Biochemist: How does a small protein grip a surface where greasy methionines and aromatic rings lie beside charged groups that prefer water? That is the problem this site on a Deinococcus ester cyclase poses for a 78-residue minibinder.

The target sequence is: MPPTDRVPISGIPHCLAPAFGRINMNHQHIRNIIRRENEEMWTGKNSEIFRESSHAHRVTHSGTDGDIVGHDAHVEMAKLYLNAFSDHHMRIDHLVVEEDHAAYRITHHVKHTGPFMGFEPTGKDITMVMSYFVRFEGDKIAESWMMWDSVLLLRQLGVEIPMGQA

The starting binder is: GKKFIITLEVDGKETVVAVVEGNTITLYEFEVKDNSDVTLRVYDEDGKVLQTITLEKASEFEIRMAVRMLAKFFLAAN

Predicted complex (target, then binder):
Amino acid sequence: MPPTDRVPISGIPHCLAPAFGRINMNHQHIRNIIRRENEEMWTGKNSEIFRESSHAHRVTHSGTDGDIVGHDAHVEMAKLYLNAFSDHHMRIDHLVVEEDHAAYRITHHVKHTGPFMGFEPTGKDITMVMSYFVRFEGDKIAESWMMWDSVLLLRQLGVEIPMGQA
Amino acid sequence: GKKFIITLEVDGKETVVAVVEGNTITLYEFEVKDNSDVTLRVYDEDGKVLQTITLEKASEFEIRMAVRMLAKFFLAAN
Repeated sequence: MPPTDRVPISGIPHCLAPAFGRINMNHQHIRNIIRRENEEMWTGKNSEIFRESSHAHRVTHSGTDGDIVGHDAHVEMAKLYLNAFSDHHMRIDHLVVEEDHAAYRITHHVKHTGPFMGFEPTGKDITMVMSYFVRFEGDKIAESWMMWDSVLLLRQLGVEIPMGQA
Repeated sequence: GKKFIITLEVDGKETVVAVVEGNTITLYEFEVKDNSDVTLRVYDEDGKVLQTITLEKASEFEIRMAVRMLAKFFLAAN
């Protein structure tokens, strides 16, 4: 980033300093929102955080697992996981921010202590890795793209893949 | 690839809600209400039941998510 070529006699003009501050604060603010949503959701067991962190029109695209649309659906999905899994330990990796977009990877270590999709709790330690690409509108999430290995999750819960007798 | 048929049973009526064949999932439209007791079954092409999942007082969201996750799971078998 080139500074202005003309450093004023008394230093950088006030109007330039606020512009740089807003750009840096916006990226830091985006990082803070992502960290807060995940910390509140998983560690804090606060599924209602999505109503604060997201626009009412938020869509999360999960590929073949389908779209999650709006506050209520995000809260409901979160409740399903919180009811099924406990002892949450999570780590956000590779968080990058560019303009109004962010991307990150998150690893969850949990224990299967409640029913999930009709499967009774197994007590097993479960690892879930998810990757997100996120688009903001202002200071709220408007759209996200999530990838995860739901096959691996079901396998960890004891669902067998019918690979056949080939 | 192998063919798998996923059904939803509500109030004794069983309906096909997804078919997995080769590398393709076909999702069919179906109606279901929140707070429903439902059974999901996965059949092979010979009609053998491979998986049964019972959901009690499940939300429409949970039921639809379970159908999609099951379809993806059995797609991986191909």

Structural biologist: The binder meets it mainly with a helix and its fifth strand. All the structures and outcomes here are predicted rather than measured, and may not reflect real binding. Each design is compared with the baseline, the best sequence so far.

Biochemist: How would you classify the binder change Phe73Leu: affinity-enhancing, affinity-reducing or neutral?

Structural biologist: Neutral, by prediction. From the helix, Phe73 reaches the target's Val151, Leu154, Arg155, Val159 and Ile161. Leucine keeps only Leu154 and Ile161, while binder Ala77 picks up target Met163, which may compensate. The starting sequence remains the baseline.

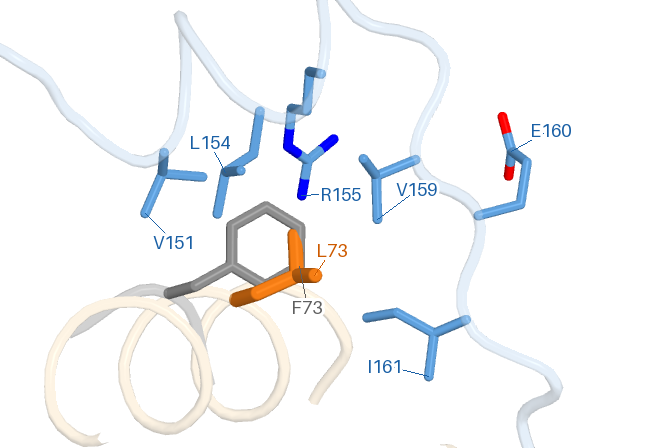
Phe73Leu, with the old side chain in gray, the new in orange, and target residues including Val151, Leu154 and Ile161 in blue. Here and below, any dashes link polar atoms that lie close in one sampled model; some don't hold up in repeat predictions, and the text doesn't count them.

Biochemist: What consequence does Lys2Arg have for binding?

Structural biologist: Predicted binding becomes stronger. In this binder loop, lysine grazes target Gln165, whereas arginine brushes the target's Ile161 and Met163. Such faint contacts don't explain the gain, but Arg2 joins the baseline.

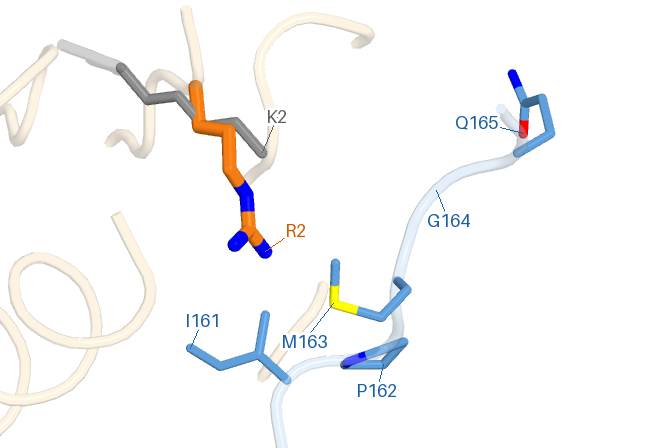
Lys2Arg beside the target stretch from Ile161 to Gln165.

Biochemist: Does Phe73Asp+Ala76Thr improve binding?

Structural biologist: No, it is predicted to make binding far worse, and the binder can no longer be placed reliably. Both helix positions originally touch target Val151. Burying aspartate's charge in the ring's hydrophobic surroundings is probably costly, though threonine may share the blame. Neither is kept.

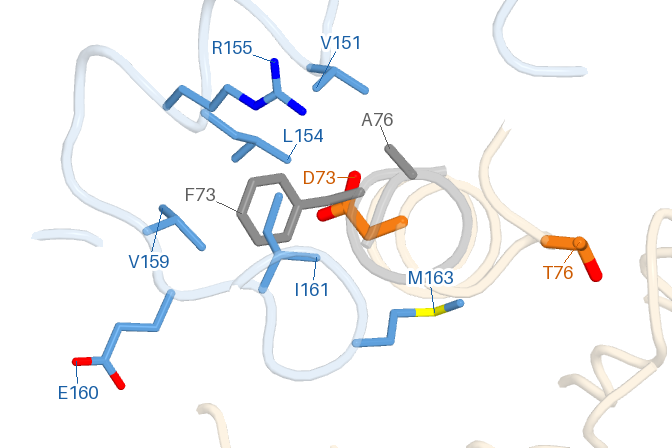
Phe73Asp+Ala76Thr with target residues including Val151, Leu154, Arg155 and Ile161.

Biochemist: Which class does Phe74Gln fall into?

Structural biologist: Affinity-reducing in the model, so it is dropped. The helix's Phe74 rests against target Ile161, which glutamine hardly reaches. The binder's Glu62 and Arg68 also lose their respective contacts with target Met117 and Thr64. A polar amide seems a poor partner for isoleucine.

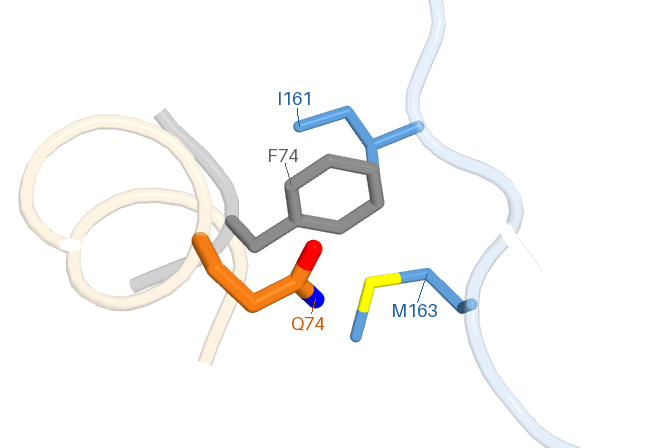
Phe74Gln near the target's Ile161 and Met163.

Biochemist: What happens to binding with Phe4Val+Leu55Arg?

Structural biologist: It is expected to become far weaker, with no dependable bound arrangement. In the baseline, Phe4 on the first strand skims target Ile161, and Leu55 on the fifth lies against target Met117. A charge beside that methionine could be the trouble, but the two changes can't be separated. Both are discarded.

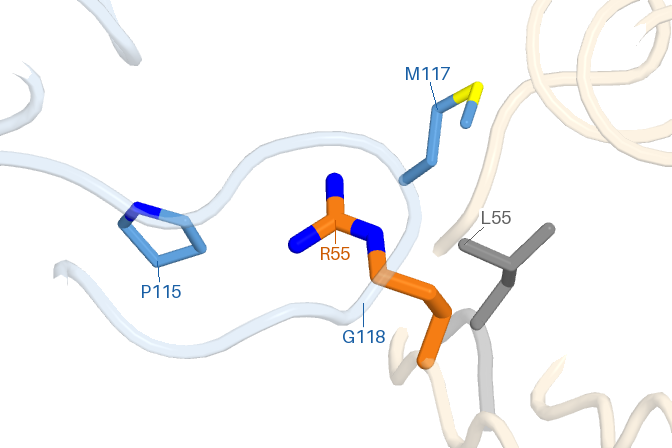
Leu55Arg with the target's Pro115, Met117 and Gly118.

Biochemist: Does Ile53Val improve binding?

Structural biologist: Yes, according to the prediction, and it is carried forward. Either side chain on the fifth strand sits against the target's Gly118 and Phe119. Valine is a carbon shorter and also suits a strand, but the unchanged contacts leave its advantage unexplained.

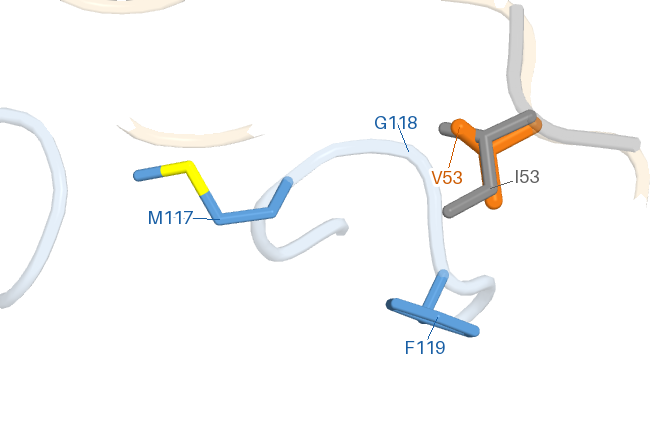
Ile53Val beside the target's Met117, Gly118 and Phe119.

Biochemist: Is Ala76Met enhancing, reducing or neutral?

Structural biologist: Strongly reducing for predicted affinity, so the baseline stands. Alanine and methionine both touch target Val151, and the longer chain finds no new partner. My inference is that this part of the helix lies too close to the target for extra bulk.

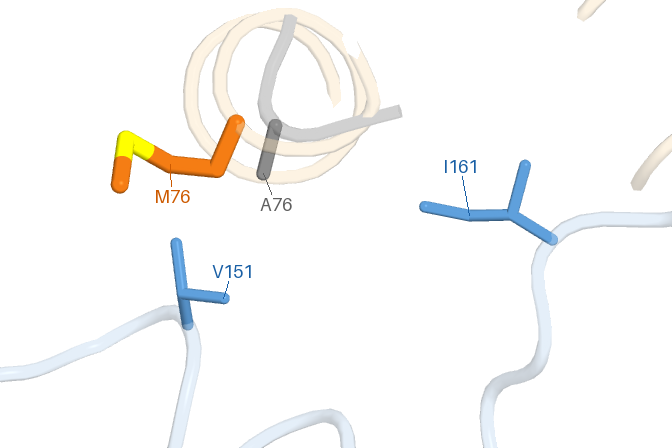
Ala76Met with the target's Val151 and Ile161.

Biochemist: What effect does Met65Gln have?

Structural biologist: Essentially none on computed binding. The helix's Met65 contacts target Met117; glutamine retains that and adds target Met77. Target Glu76 also gains a hydrogen bond from binder Ser59 and contact with binder Phe61. The cost of taking an amide out of water may cancel these additions. Methionine stays.

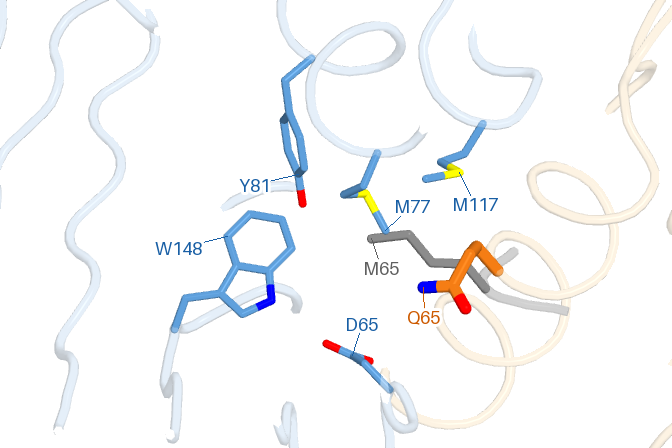
Met65Gln among target residues including Met77, Met117 and Trp148.

Biochemist: Does Ala66Leu help binding?

Structural biologist: No, modelled binding gets worse. Both residues meet target Met117 from the helix, so leucine adds volume without another partner. Crowding is a plausible cause, though the contacts alone don't show it. Alanine is retained.

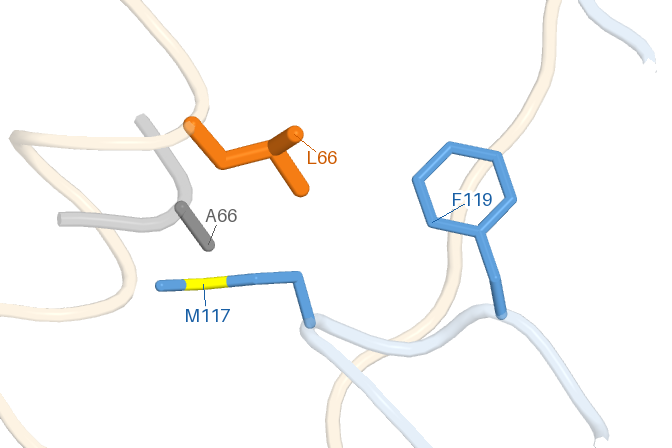
Ala66Leu near the target's Met117 and Phe119.

Biochemist: How would you classify Gln51Leu?

Structural biologist: As affinity-enhancing in the prediction. This fifth-strand position leans on target Phe119 before and after. Leucine probably offers the aromatic ring a better hydrophobic match than glutamine does, and it enters the baseline.

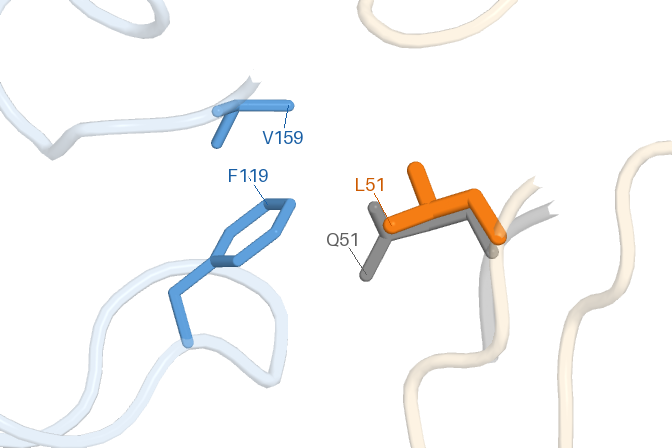
Gln51Leu with the target's Phe119 and Val159.

Biochemist: What does Leu55Met+Ala76Ser do to binding?

Structural biologist: Binding is predicted to strengthen, and both changes are kept. On the strand, Met55 holds on to target Met117 but gives up leucine's contact with Gly118. On the helix, Ser76 still touches target Val151 and adds a hydrogen bond to target Arg155. Binder Arg68 also gains one to the backbone of target Thr64. A small hydroxyl could suit this spot, but neither change can be credited alone.

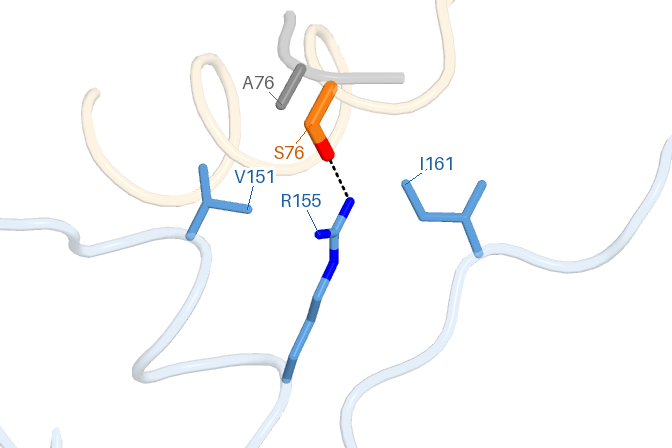
Ala76Ser with the target's Val151, Arg155 and Ile161.

Biochemist: Does Glu62Gln improve binding?

Structural biologist: No, the prediction is roughly neutral. Either helix residue lies against the target's Leu80 and Met117, suggesting that their shared shape matters more than the charge. The baseline keeps glutamate.

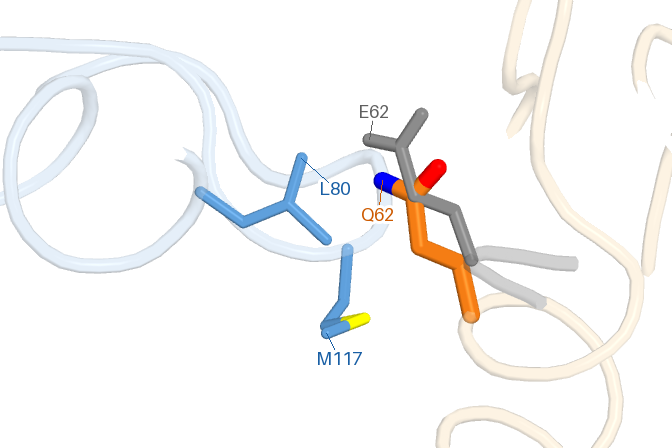
Glu62Gln beside the target's Leu80 and Met117.

Biochemist: Where would you place Met69Tyr: enhancing, reducing or neutral?

Structural biologist: Neutral for computed affinity. From the helix, Met69 touches the target's Phe116, Trp148, Ser150 and Leu154. Tyrosine trades Leu154 for target Asp65 and Met117, and hydrogen-bonds to target Tyr81 and Trp148. Binder Ser59 and Phe61 engage target Glu76, and binder Glu62 bonds to the backbone of target Met117. New hydrogen bonds may merely repay those lost with water. Methionine remains.

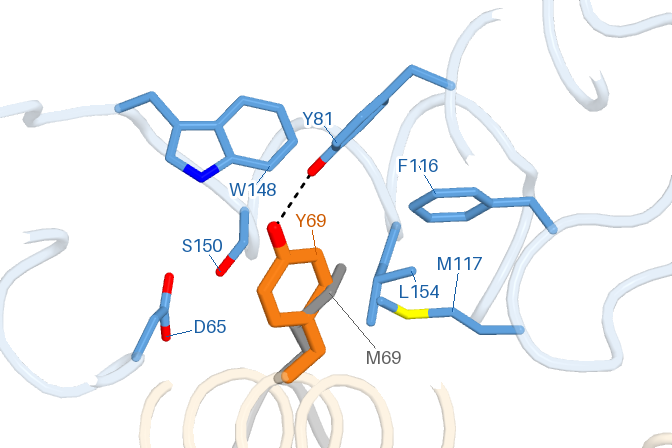
Met69Tyr among target residues including Tyr81, Phe116, Met117 and Trp148.

Biochemist: What consequence does Phe74Tyr have?

Structural biologist: Expected binding becomes weaker, so phenylalanine stays. Both rings contact target Ile161, but with tyrosine the hydrogen bond between binder Ser76 and target Arg155 disappears. Accommodating the hydroxyl may nudge the helix.

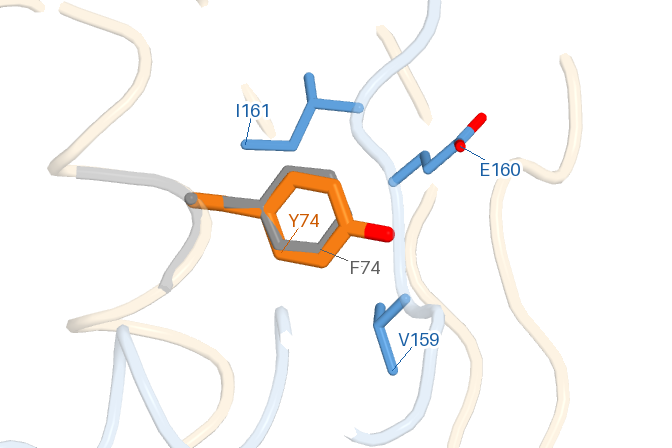
Phe74Tyr near the target's Val159, Glu160 and Ile161.

Biochemist: Does Leu70Phe improve binding?

Structural biologist: No, it worsens predicted binding and is set aside. The helix's Leu70 only just reaches target Phe119, while phenylalanine presses against both that ring and target Leu154. However, binder Leu51 loses target Phe119, binder Met65 loses target Met77, and binder Arg68 loses its bond to the backbone of target Thr64. The larger side chain seems to gain contact at its neighbours' expense.

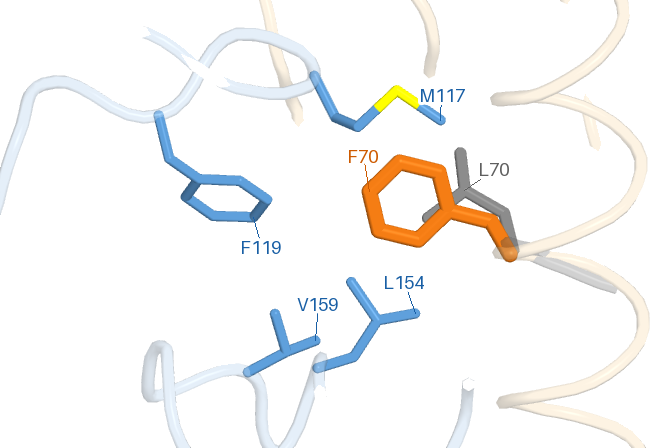
Leu70Phe with the target's Met117, Phe119, Leu154 and Val159.

Biochemist: Which design comes out best overall?

Structural biologist: The one carrying Lys2Arg+Gln51Leu+Ile53Val+Leu55Met+Ala76Ser. It is predicted to bind far better than the start, with a confidently modelled interface in which binder Arg2 hydrogen-bonds to the backbone of target Pro162.

Its sequence is: GRKFIITLEVDGKETVVAVVEGNTITLYEFEVKDNSDVTLRVYDEDGKVLLTVTMEKASEFEIRMAVRMLAKFFLSAN

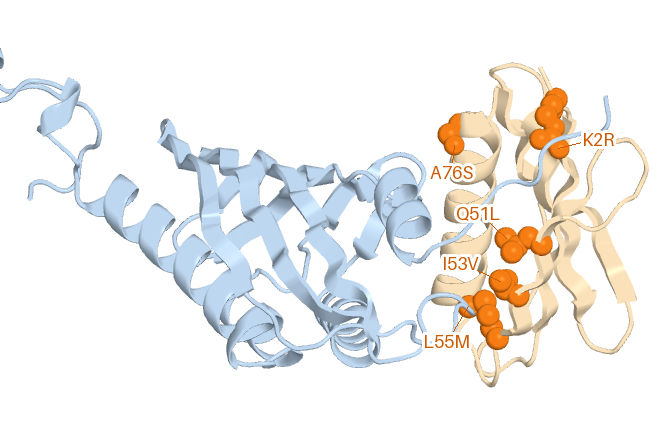
The whole final complex, with the target pale blue, the binder pale orange, and side chains that differ from the start as orange spheres.

Biochemist: So what does this target want from a binder?

Structural biologist: The predictions favor a largely hydrophobic helix face. Binder Phe61 and Met65 cover the area around target Met77, binder Met69 meets target Phe116 and Trp148, and binder Phe73 and Phe74 share target Ile161. Alongside, the strand's nonpolar Leu51, Val53 and Met55 line the target loop from Met117 to Phe119. Polar groups meet polar partners: binder Lys72 forms a salt bridge with target Asp65, while the binder's Arg2, Arg68 and Ser76 supply hydrogen bonds.

There is some latitude, since glutamine at binder position 62 or 65, tyrosine at 69 and leucine at 73 each make little predicted difference. Elsewhere the predictions favor small residues at 66 and 76, leucine over phenylalanine at 70, and phenylalanine over glutamine or tyrosine at 74. They also caution against charge at 55 or 73, although that evidence comes only from paired changes, and against adding bulk simply to make more contacts.